# Antibody Fv designs against 5-formyltetrahydrofolate cyclo-ligase

The target was 5-formyltetrahydrofolate cyclo-ligase from Lachnospiraceae.

Target sequence: MRRDRAALTPEVRQTWSNTIFKKVISHPLYRHAGEIYCYVSFGEEVSTGGLISYSLKMGKKVAVPKIIVNNGTKMKMEFYYIDSMEELQEGYYGIMEPPAKIKACGKDVLVIMPGVAFDIQCNRIGYGKGFYDSYLSVHPDYRRIALAYGMQCLKSIPAGGHDIRPEIIITEEENYIC

Starting Fv, with the heavy chain (HC) and light chain (LC) each numbered sequentially: VH: QVQLQESGPGLVKPSETLSLTCTVSGGSISIGNAFWGWIRQPPGKGLEWIGSIYYSGRANYNPSLKSRVTISVDTSKNQFSLKMNSMTAADTAVYYCARSTMDGISGYGGPDIIGFDYWGQGTLVTVSS VL: QSALTQPPSVSGAPGQRVAISCTGSSAIIGEFVPVHWYQQLPRTAPKLLIYGDSNRPSGVPDRFSGSQSGTSASLVITGLQPEDEADYFCQSYDVIQYKHVFGTGTKVTVL

Co-folded model of the target and the binder:
Amino acid sequence: MRRDRAALTPEVRQTWSNTIFKKVISHPLYRHAGEIYCYVSFGEEVSTGGLISYSLKMGKKVAVPKIIVNNGTKMKMEFYYIDSMEELQEGYYGIMEPPAKIKACGKDVLVIMPGVAFDIQCNRIGYGKGFYDSYLSVHPDYRRIALAYGMQCLKSIPAGGHDIRPEIIITEEENYIC
Amino acid sequence: QVQLQESGPGLVKPSETLSLTCTVSGGSISIGNAFWGWIRQPPGKGLEWIGSIYYSGRANYNPSLKSRVTISVDTSKNQFSLKMNSMTAADTAVYYCARSTMDGISGYGGPDIIGFDYWGQGTLVTVSS
Amino acid sequence: QSALTQPPSVSGAPGQRVAISCTGSSAIIGEFVPVHWYQQLPRTAPKLLIYGDSNRPSGVPDRFSGSQSGTSASLVITGLQPEDEADYFCQSYDVIQYKHVFGTGTKVTVL
Repeated sequence: MRRDRAALTPEVRQTWSNTIFKKVISHPLYRHAGEIYCYVSFGEEVSTGGLISYSLKMGKKVAVPKIIVNNGTKMKMEFYYIDSMEELQEGYYGIMEPPAKIKACGKDVLVIMPGVAFDIQCNRIGYGKGFYDSYLSVHPDYRRIALAYGMQCLKSIPAGGHDIRPEIIITEEENYIC
Repeated sequence: QVQLQESGPGLVKPSETLSLTCTVSGGSISIGNAFWGWIRQPPGKGLEWIGSIYYSGRANYNPSLKSRVTISVDTSKNQFSLKMNSMTAADTAVYYCARSTMDGISGYGGPDIIGFDYWGQGTLVTVSS
Repeated sequence: QSALTQPPSVSGAPGQRVAISCTGSSAIIGEFVPVHWYQQLPRTAPKLLIYGDSNRPSGVPDRFSGSQSGTSASLVITGLQPEDEADYFCQSYDVIQYKHVFGTGTKVTVL
């Protein structure tokens, strides 16, 4: 699956990501949310730079993830507010992360999740570490949209007992209501 | 099959700057899930990561070396390079270029990290007057 | 000096089992940081042997296996063969200093 995404040309990836962006900003879940917690796209992921910048421009509070070592012993993912993409710094495995200034924990929150592989019932392939599953398990009231390319949708995936499902998966083609 | 090849001088005088280039063949350097790294090994000793670069030009460095290291990428030539200032005898080592890959950074299920899966043959750099 | 510690050497007769430990702090070996292993034959570049704690790349014999528990990882070679005589390095990532870290290395000698 990841190898298939890596085969996309940058031009196709940008075109499809722009289509997804337009769908997200017009969706009721996005329009009603006061706070957007969004992944910072890396490599072959659906691009989120535009969505983050647009959300800030529209006056929404925006937070992005950072991997934290809690009490020096356990890693977890937390979201931190940003005022611009220029605040991001290299962190966990060289990825861009926010400064750990103000931890986000709000109301009326929409979480924008990255997708890898999923089925029409919104089951997802887990990668074992489960940062998003762990984060969302303690935030059941947060709304959830996953972004993926249509090619990442499979006919059937074995359901994981601990996987947190998005409410909708938005692709450049179809949307999948969960 | 992706192949990496180091090139550059094998001898550097103390206080001078080392400049090495890694040429990537059998695949593109512009891969969205790859970091392109430099790793060195003093004779008879272990491996030390120097730094890595993403094809966009964004580099990250071993904090112990960051003040004197620059890594750059030239996607048009399918190459990335190492520049290390103020060389001393302690910097005598075999220098390797290598590729590491990982899944999406956003931690979707956690990163699927492959490690350094392709290495160049290595080039010995001796620092001597 | 490396924050990932390995025994300097281990040895075994052909057919025997050897194990190589790799020990570090919780910031370097832990639940969310996989350990990789490399084999370095004399005068050659390291070769990825085990990734993601326990996965073998294509072409690596199943007599090589890896595992991680707590702040320690282990590489096990069963059915030791003469061609396994090499240096072995573990590798992980320091999540506080944001750097890749290689272990001190273990020479495996086949008796």

All structures and binding outcomes described here were computed, and none was measured in an assay.

Mutant 1. HC G32V was made on the starting design, the first incumbent (the best design so far). In CDR-H1, HC Gly32 had only grazed target Phe42, Gly43 and Glu44. Predicted binding was essentially unchanged, and the edit was not kept. The valine packed against target Gly43, and HC Met102 picked up a contact with target Ile95. There seemed to be room for a side chain here, but little to gain from a small hydrophobic one.

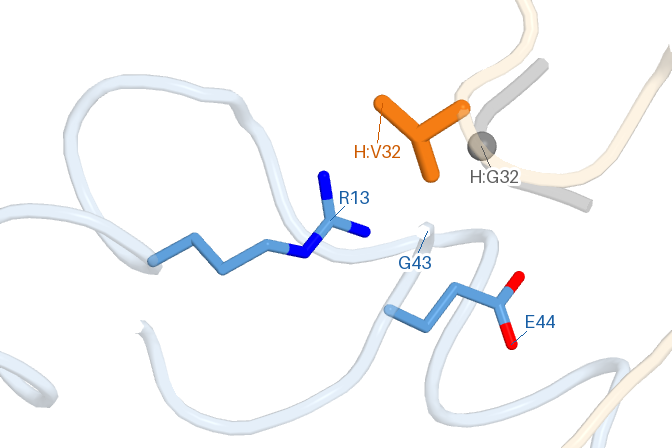
HC G32V near target Arg13, Gly43 and Glu44, with the old side chain in gray, the new one in orange and target residues in blue. Dashes in these pictures mark polar contacts in a single prediction; the text counts only contacts that most of the models share.

Mutant 2. LC Y93L replaced a CDR-L3 tyrosine that lay against target Tyr92 and Tyr93 and hydrogen-bonded to the backbone of target Gly91 and Tyr93. Predicted affinity was far lower than the incumbent's. The model could not place the mutant reliably, so no new contacts could be read. Leucine has neither an aromatic ring nor a hydroxyl, and either loss might have been responsible.

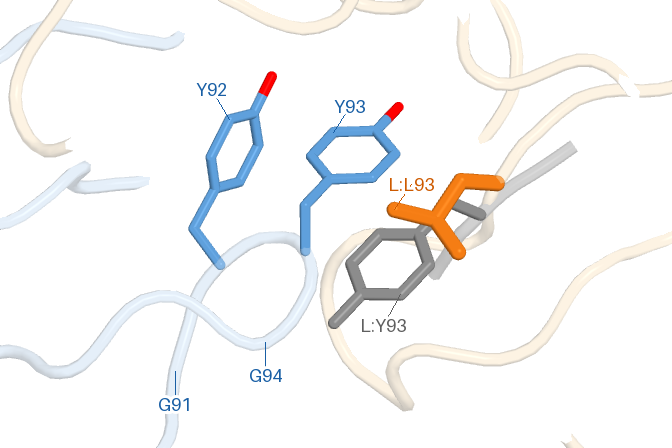
LC Y93L beside target Gly91, Tyr92, Tyr93 and Gly94.

Mutant 3. LC Y93F removed only the hydroxyl from the same tyrosine, the group able to hydrogen-bond to the target backbone, and left the ring that had packed on target Tyr92 and Tyr93. This mutant was expected to be a much weaker binder than the incumbent. Its position on the target was uncertain. Since the ring alone did not suffice, the hydroxyl probably helped fix CDR-L3 against the target.

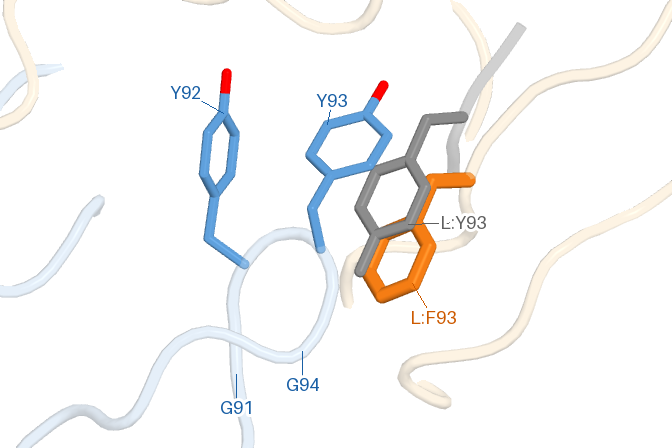
LC Y93F with target residues Gly91 to Gly94.

Mutant 4. LC Y93V put a short, branched side chain where the tyrosine had reached target Gly91, Tyr92 and Tyr93. By the model, it was far less likely to bind than the incumbent. No dependable complex emerged. Valine presumably covered little of the aromatic surface, and its side chain could form no hydrogen bond.

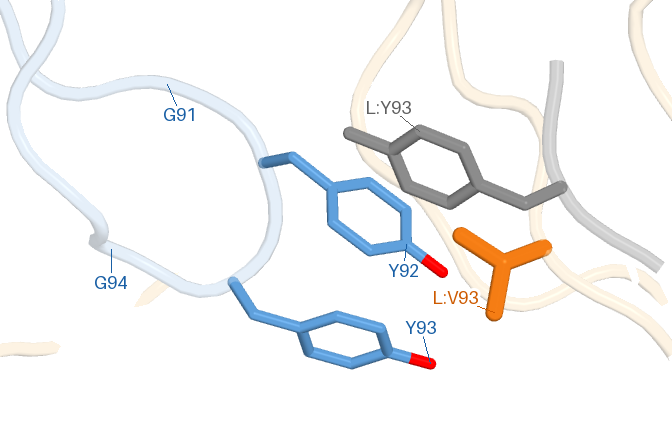
LC Y93V and the target segment from Gly91 to Gly94.

Mutant 5. HC G32L placed a leucine at the CDR-H1 glycine that had skimmed target Phe42, Gly43 and Glu44. Predicted affinity stayed about level, so the incumbent stood. The leucine reached target Arg13 as well as Gly43, and HC Met102 again met target Ile95. However, HC Ile105 left target Phe42, and HC Ser106 lost its hydrogen bond to target Glu45. The gains and losses may have cancelled, though with valine also neutral, the position may simply have mattered little.

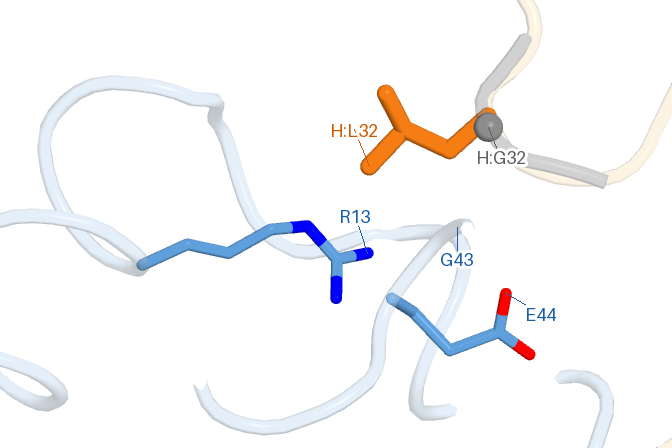
HC G32L near target Arg13, Gly43 and Glu44.

Mutant 6. HC G109A added a methyl group to a CDR-H3 glycine that had made slight contact with target Tyr127, Lys129, Gly130 and Phe131. Predicted binding was much the same as the incumbent's, and the edit was dropped. The alanine only brushed target Arg124, Tyr127 and Gly130. The loop apparently accepted the methyl without burying it enough to benefit.

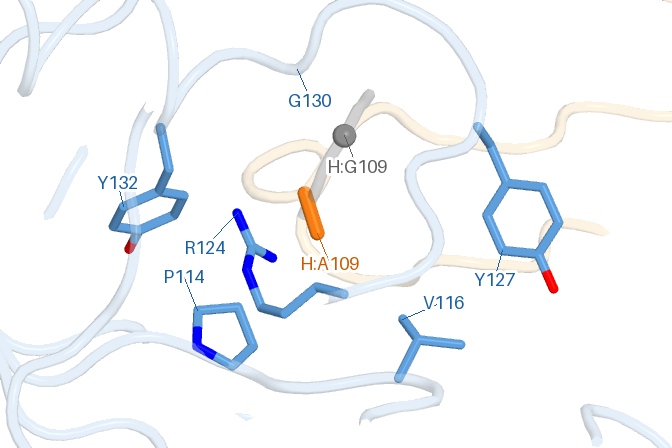
HC G109A among target Pro114, Arg124, Tyr127, Gly130 and Tyr132.

Mutant 7. LC Y93S exchanged the tyrosine that had bonded to the backbone of target Gly91 and Tyr93 for a small residue that also carries a hydroxyl. Predicted binding was sharply reduced relative to the incumbent. The modelled complex was too uncertain to interpret. Serine holds its hydroxyl close to the main chain, probably too far from the partners that tyrosine had reached.

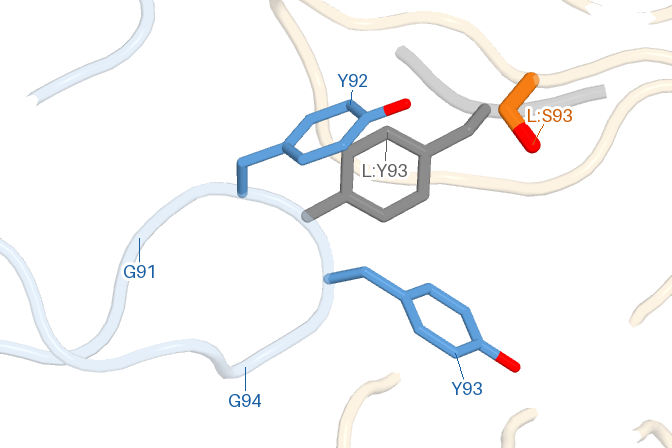
LC Y93S beside target Gly91, Tyr92, Tyr93 and Gly94.

Mutant 8. LC Y93M substituted a long, flexible side chain for the ring that had rested on target Tyr92 and Tyr93. The model rated this mutant much less likely to bind than the incumbent. It found no convincing placement. Methionine can adapt to many hydrophobic surfaces, but length and flexibility apparently could not replace a rigid ring tipped with a hydrogen-bond donor.

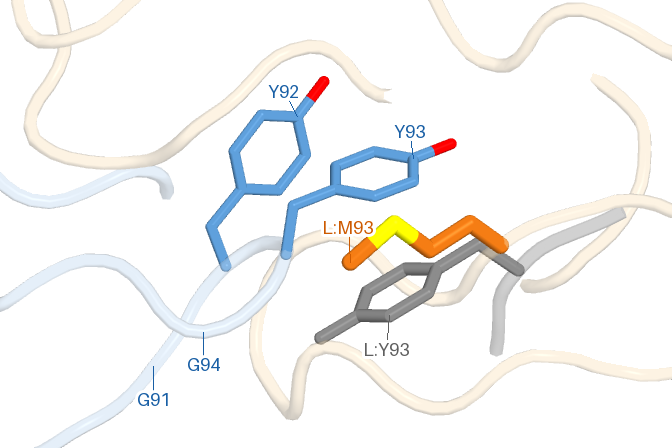
LC Y93M laid onto the earlier design's pose, with target residues Gly91 to Gly94.

Mutant 9. HC D103E lengthened an acidic side chain in CDR-H3. The aspartate had packed on target Arg2 and formed salt bridges with Arg2 and Arg5, while lying near the like charge of target Glu44. Predicted affinity showed no clear change, and the incumbent remained. The glutamate still packed on Arg2 and paired with Arg5, but lost the salt bridge to Arg2 and stayed close to Glu44. Elsewhere, HC Ile105 gained contact with target Tyr93, and HC Pro111 with target Gly128. The longer acid probably faced much the same mix of attraction and repulsion.

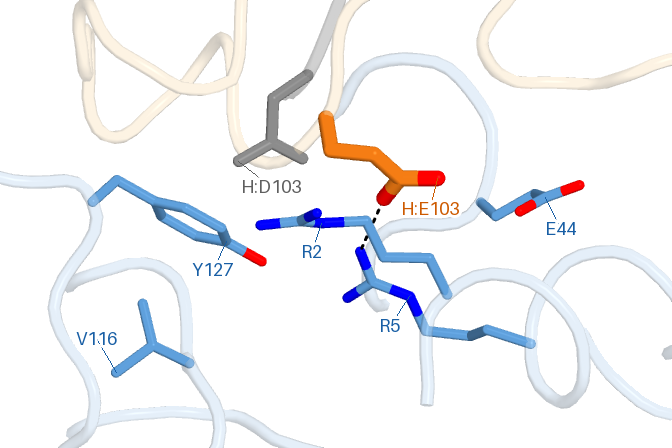
HC D103E with target Arg2, Arg5 and Glu44.

Mutant 10. LC Y93T offered a hydroxyl and a methyl in place of the tyrosine that had engaged target Gly91, Tyr92 and Tyr93. Against the incumbent, predicted affinity fell steeply. Once more the complex could not be modelled with confidence. Together with the other substitutions here, this suggested that the site needed a hydroxyl held at the far end of an aromatic ring.

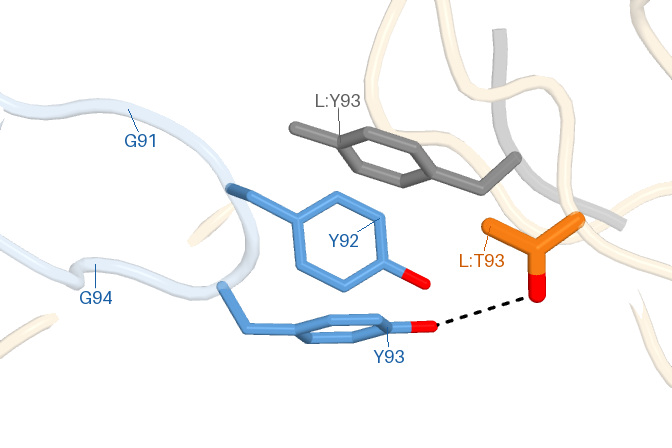
LC Y93T next to target residues Gly91 to Gly94.

Mutant 11. HC P111R replaced a CDR-H3 proline that had packed on target Tyr92. The mutant was expected to be a stronger binder, and it became the incumbent. The arginine itself made only faint contact with target Ile125 and Gly126. Elsewhere, HC Tyr55 gained a hydrogen bond to target Arg13 and HC Ile105 packed on target Tyr93, while HC Asp103 lost its salt bridge with target Arg5. The arginine's own contacts did not explain the gain. Removing proline's backbone constraint may have let the loop settle differently.

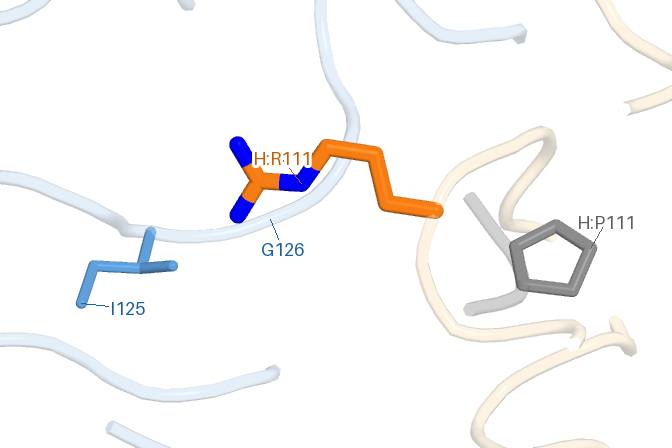
HC P111R near target Ile125 and Gly126, with the old binder laid onto the new pose.

Mutant 12. LC F32D was made on the incumbent carrying HC P111R. In CDR-L1, LC Phe32 had packed on target Met75, Gly130 and Phe131, and its backbone had hydrogen-bonded to target Tyr92. Predicted binding was greatly reduced. The aspartate touched Met75 and bonded to its backbone, but the other contacts at this position disappeared and the Fv shifted on the target. HC Gly32 traded a backbone hydrogen bond with target Ala6 for one with Gly43, while HC Tyr54 parted from target Gly43 and HC Tyr55 from target Arg13. A small, charged side chain was probably a poor match for the nonpolar patch formed by Met75 and Phe131.

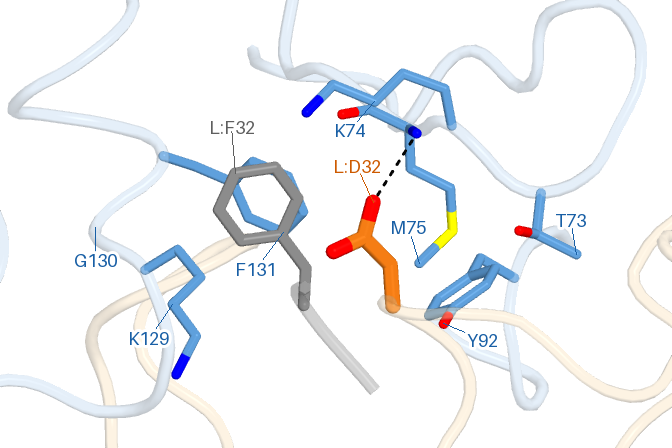
LC F32D with target Met75, Tyr92, Lys129, Gly130 and Phe131.

Mutant 13. LC F32H put a smaller, more polar ring in place of the phenylalanine that had lain on target Met75, Gly130 and Phe131. Predicted affinity was lower than the incumbent's, though the drop was smaller than with aspartate. The histidine kept that packing and the backbone bond to target Tyr92, and also reached target Lys129. Despite some added packing elsewhere, HC Gly32, Tyr54 and Tyr55 lost their respective contacts with target Ala6, Gly43 and Arg13. The local contacts alone did not account for the decline, but both edits here fitted a preference for a hydrophobic ring.

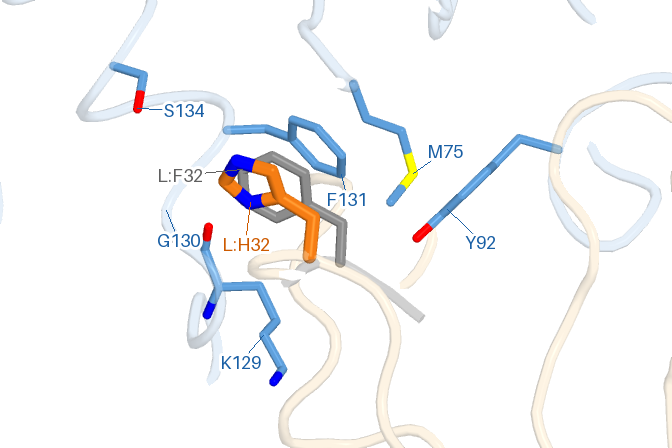
LC F32H among target Met75, Tyr92, Lys129, Gly130 and Phe131.

Mutant 14. HC S106V changed a CDR-H3 serine that had packed on target Tyr39 and hydrogen-bonded to the backbone of target Val40. It had also bonded to target Glu45 through both its side chain and its backbone. By the model, the mutant was less likely to bind than the incumbent. The valine packed on target Ile95 and retained none of the serine's contacts. HC Arg58 and Met102 gained some packing, but the HC contacts with target Ala6, Gly43 and Arg13 were again lost. A branched side chain may have crowded the site and pulled the loop's backbone away from Glu45.

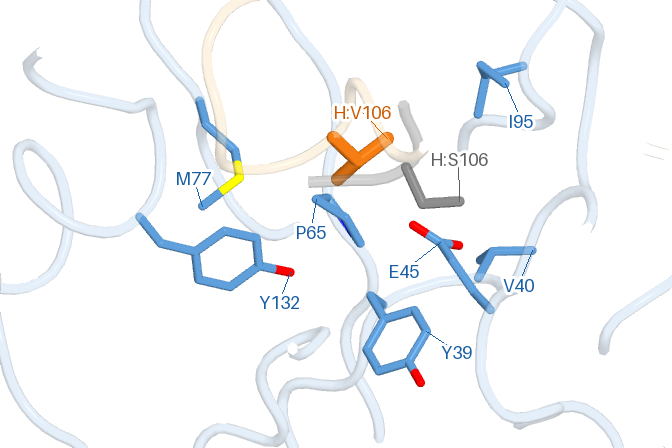
HC S106V with target Tyr39, Val40, Glu45 and Ile95.

Mutant 15. HC S106G removed the side chain of the same serine, which had contacted target Tyr39, Val40 and Glu45. Predicted binding was improved, and this mutant, which also carried HC P111R, became the incumbent. The glycine kept only the backbone hydrogen bond to Glu45. The serine's hydroxyl was thus dispensable, so its loss was unlikely to be the whole reason for the valine result. The site seemed to favor minimal bulk and a flexible backbone that could stay bonded to Glu45.

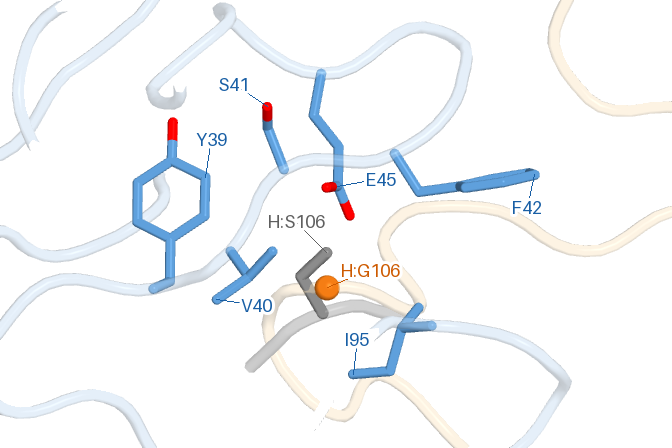
HC S106G near target Tyr39, Val40, Phe42 and Glu45.

Mutant 16. HC I105R altered the neighboring CDR-H3 residue, which had packed on target Phe42, Tyr93 and Ile95 and made a backbone hydrogen bond to target Glu45. The mutant was expected to be a weaker binder than the incumbent. The arginine only grazed target Glu45, Pro114 and Tyr132, and formed no salt bridge. HC Met102 came into contact with Phe42, but LC Phe32 lost target Lys129 and LC Val95 lost target Ile67. The long, charged side chain probably could not occupy the hydrophobic cluster that isoleucine had filled.

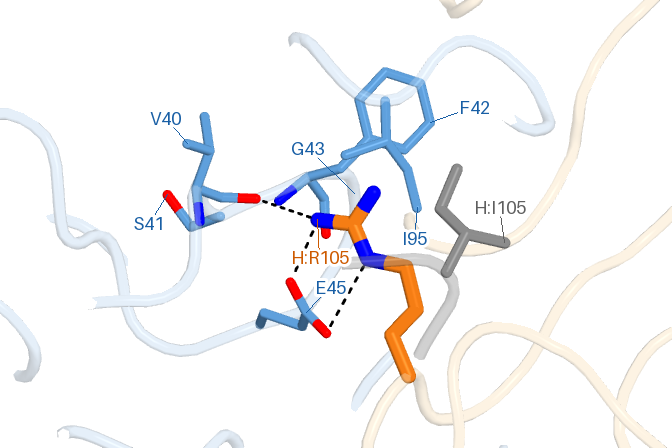
HC I105R with target Phe42, Glu45 and Ile95, the old binder laid onto the new pose.

The best design was mutant 15, which combined HC P111R and HC S106G. Its predicted affinity was far higher than that of the starting design, and its interface was modelled with confidence.

Final sequence: VH: QVQLQESGPGLVKPSETLSLTCTVSGGSISIGNAFWGWIRQPPGKGLEWIGSIYYSGRANYNPSLKSRVTISVDTSKNQFSLKMNSMTAADTAVYYCARSTMDGIGGYGGRDIIGFDYWGQGTLVTVSS VL: QSALTQPPSVSGAPGQRVAISCTGSSAIIGEFVPVHWYQQLPRTAPKLLIYGDSNRPSGVPDRFSGSQSGTSASLVITGLQPEDEADYFCQSYDVIQYKHVFGTGTKVTVL

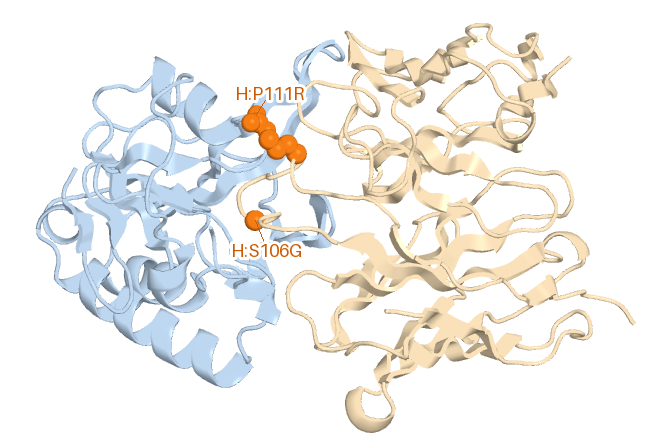
The whole final complex, with the target in pale blue, the binder in pale orange and the side chains that differ from the start as orange spheres.

Overall, the predictions favored a binder built around the target loop at Gly91 to Ile95 and the nearby Phe42. LC position 93 needed tyrosine, apparently for both ring packing and hydrogen bonds to the target backbone. LC position 32 did best with phenylalanine against the patch around target Met75 and Phe131, and HC position 105 did better with isoleucine than arginine against target Phe42, Tyr93 and Ile95. In CDR-H3, the model preferred glycine at 106, with its backbone bonded to target Glu45, and arginine over proline at 111, possibly for the sake of loop shape.

Other residues supported the final interface but were never edited, so their importance was untested. HC Tyr108, which had begun against target Pro114, Gly115 and Arg124, ended among target Pro65, Lys66, Ile67, Met77, Tyr92, Ile95 and Phe131, hydrogen-bonded to Glu97 and the Pro65 backbone. HC Arg58 formed a salt bridge with target Glu90, while HC Tyr55 and LC Tyr98 hydrogen-bonded to target Arg13 and Lys66, respectively.

The predictions gave no reward for hydrophobic side chains at HC 32, a longer acid at HC 103 or alanine at HC 109. They argued against replacing LC Tyr93, even with phenylalanine, against polar or charged residues at the hydrophobic contacts of LC 32 and HC 105, and against branched bulk at HC 106.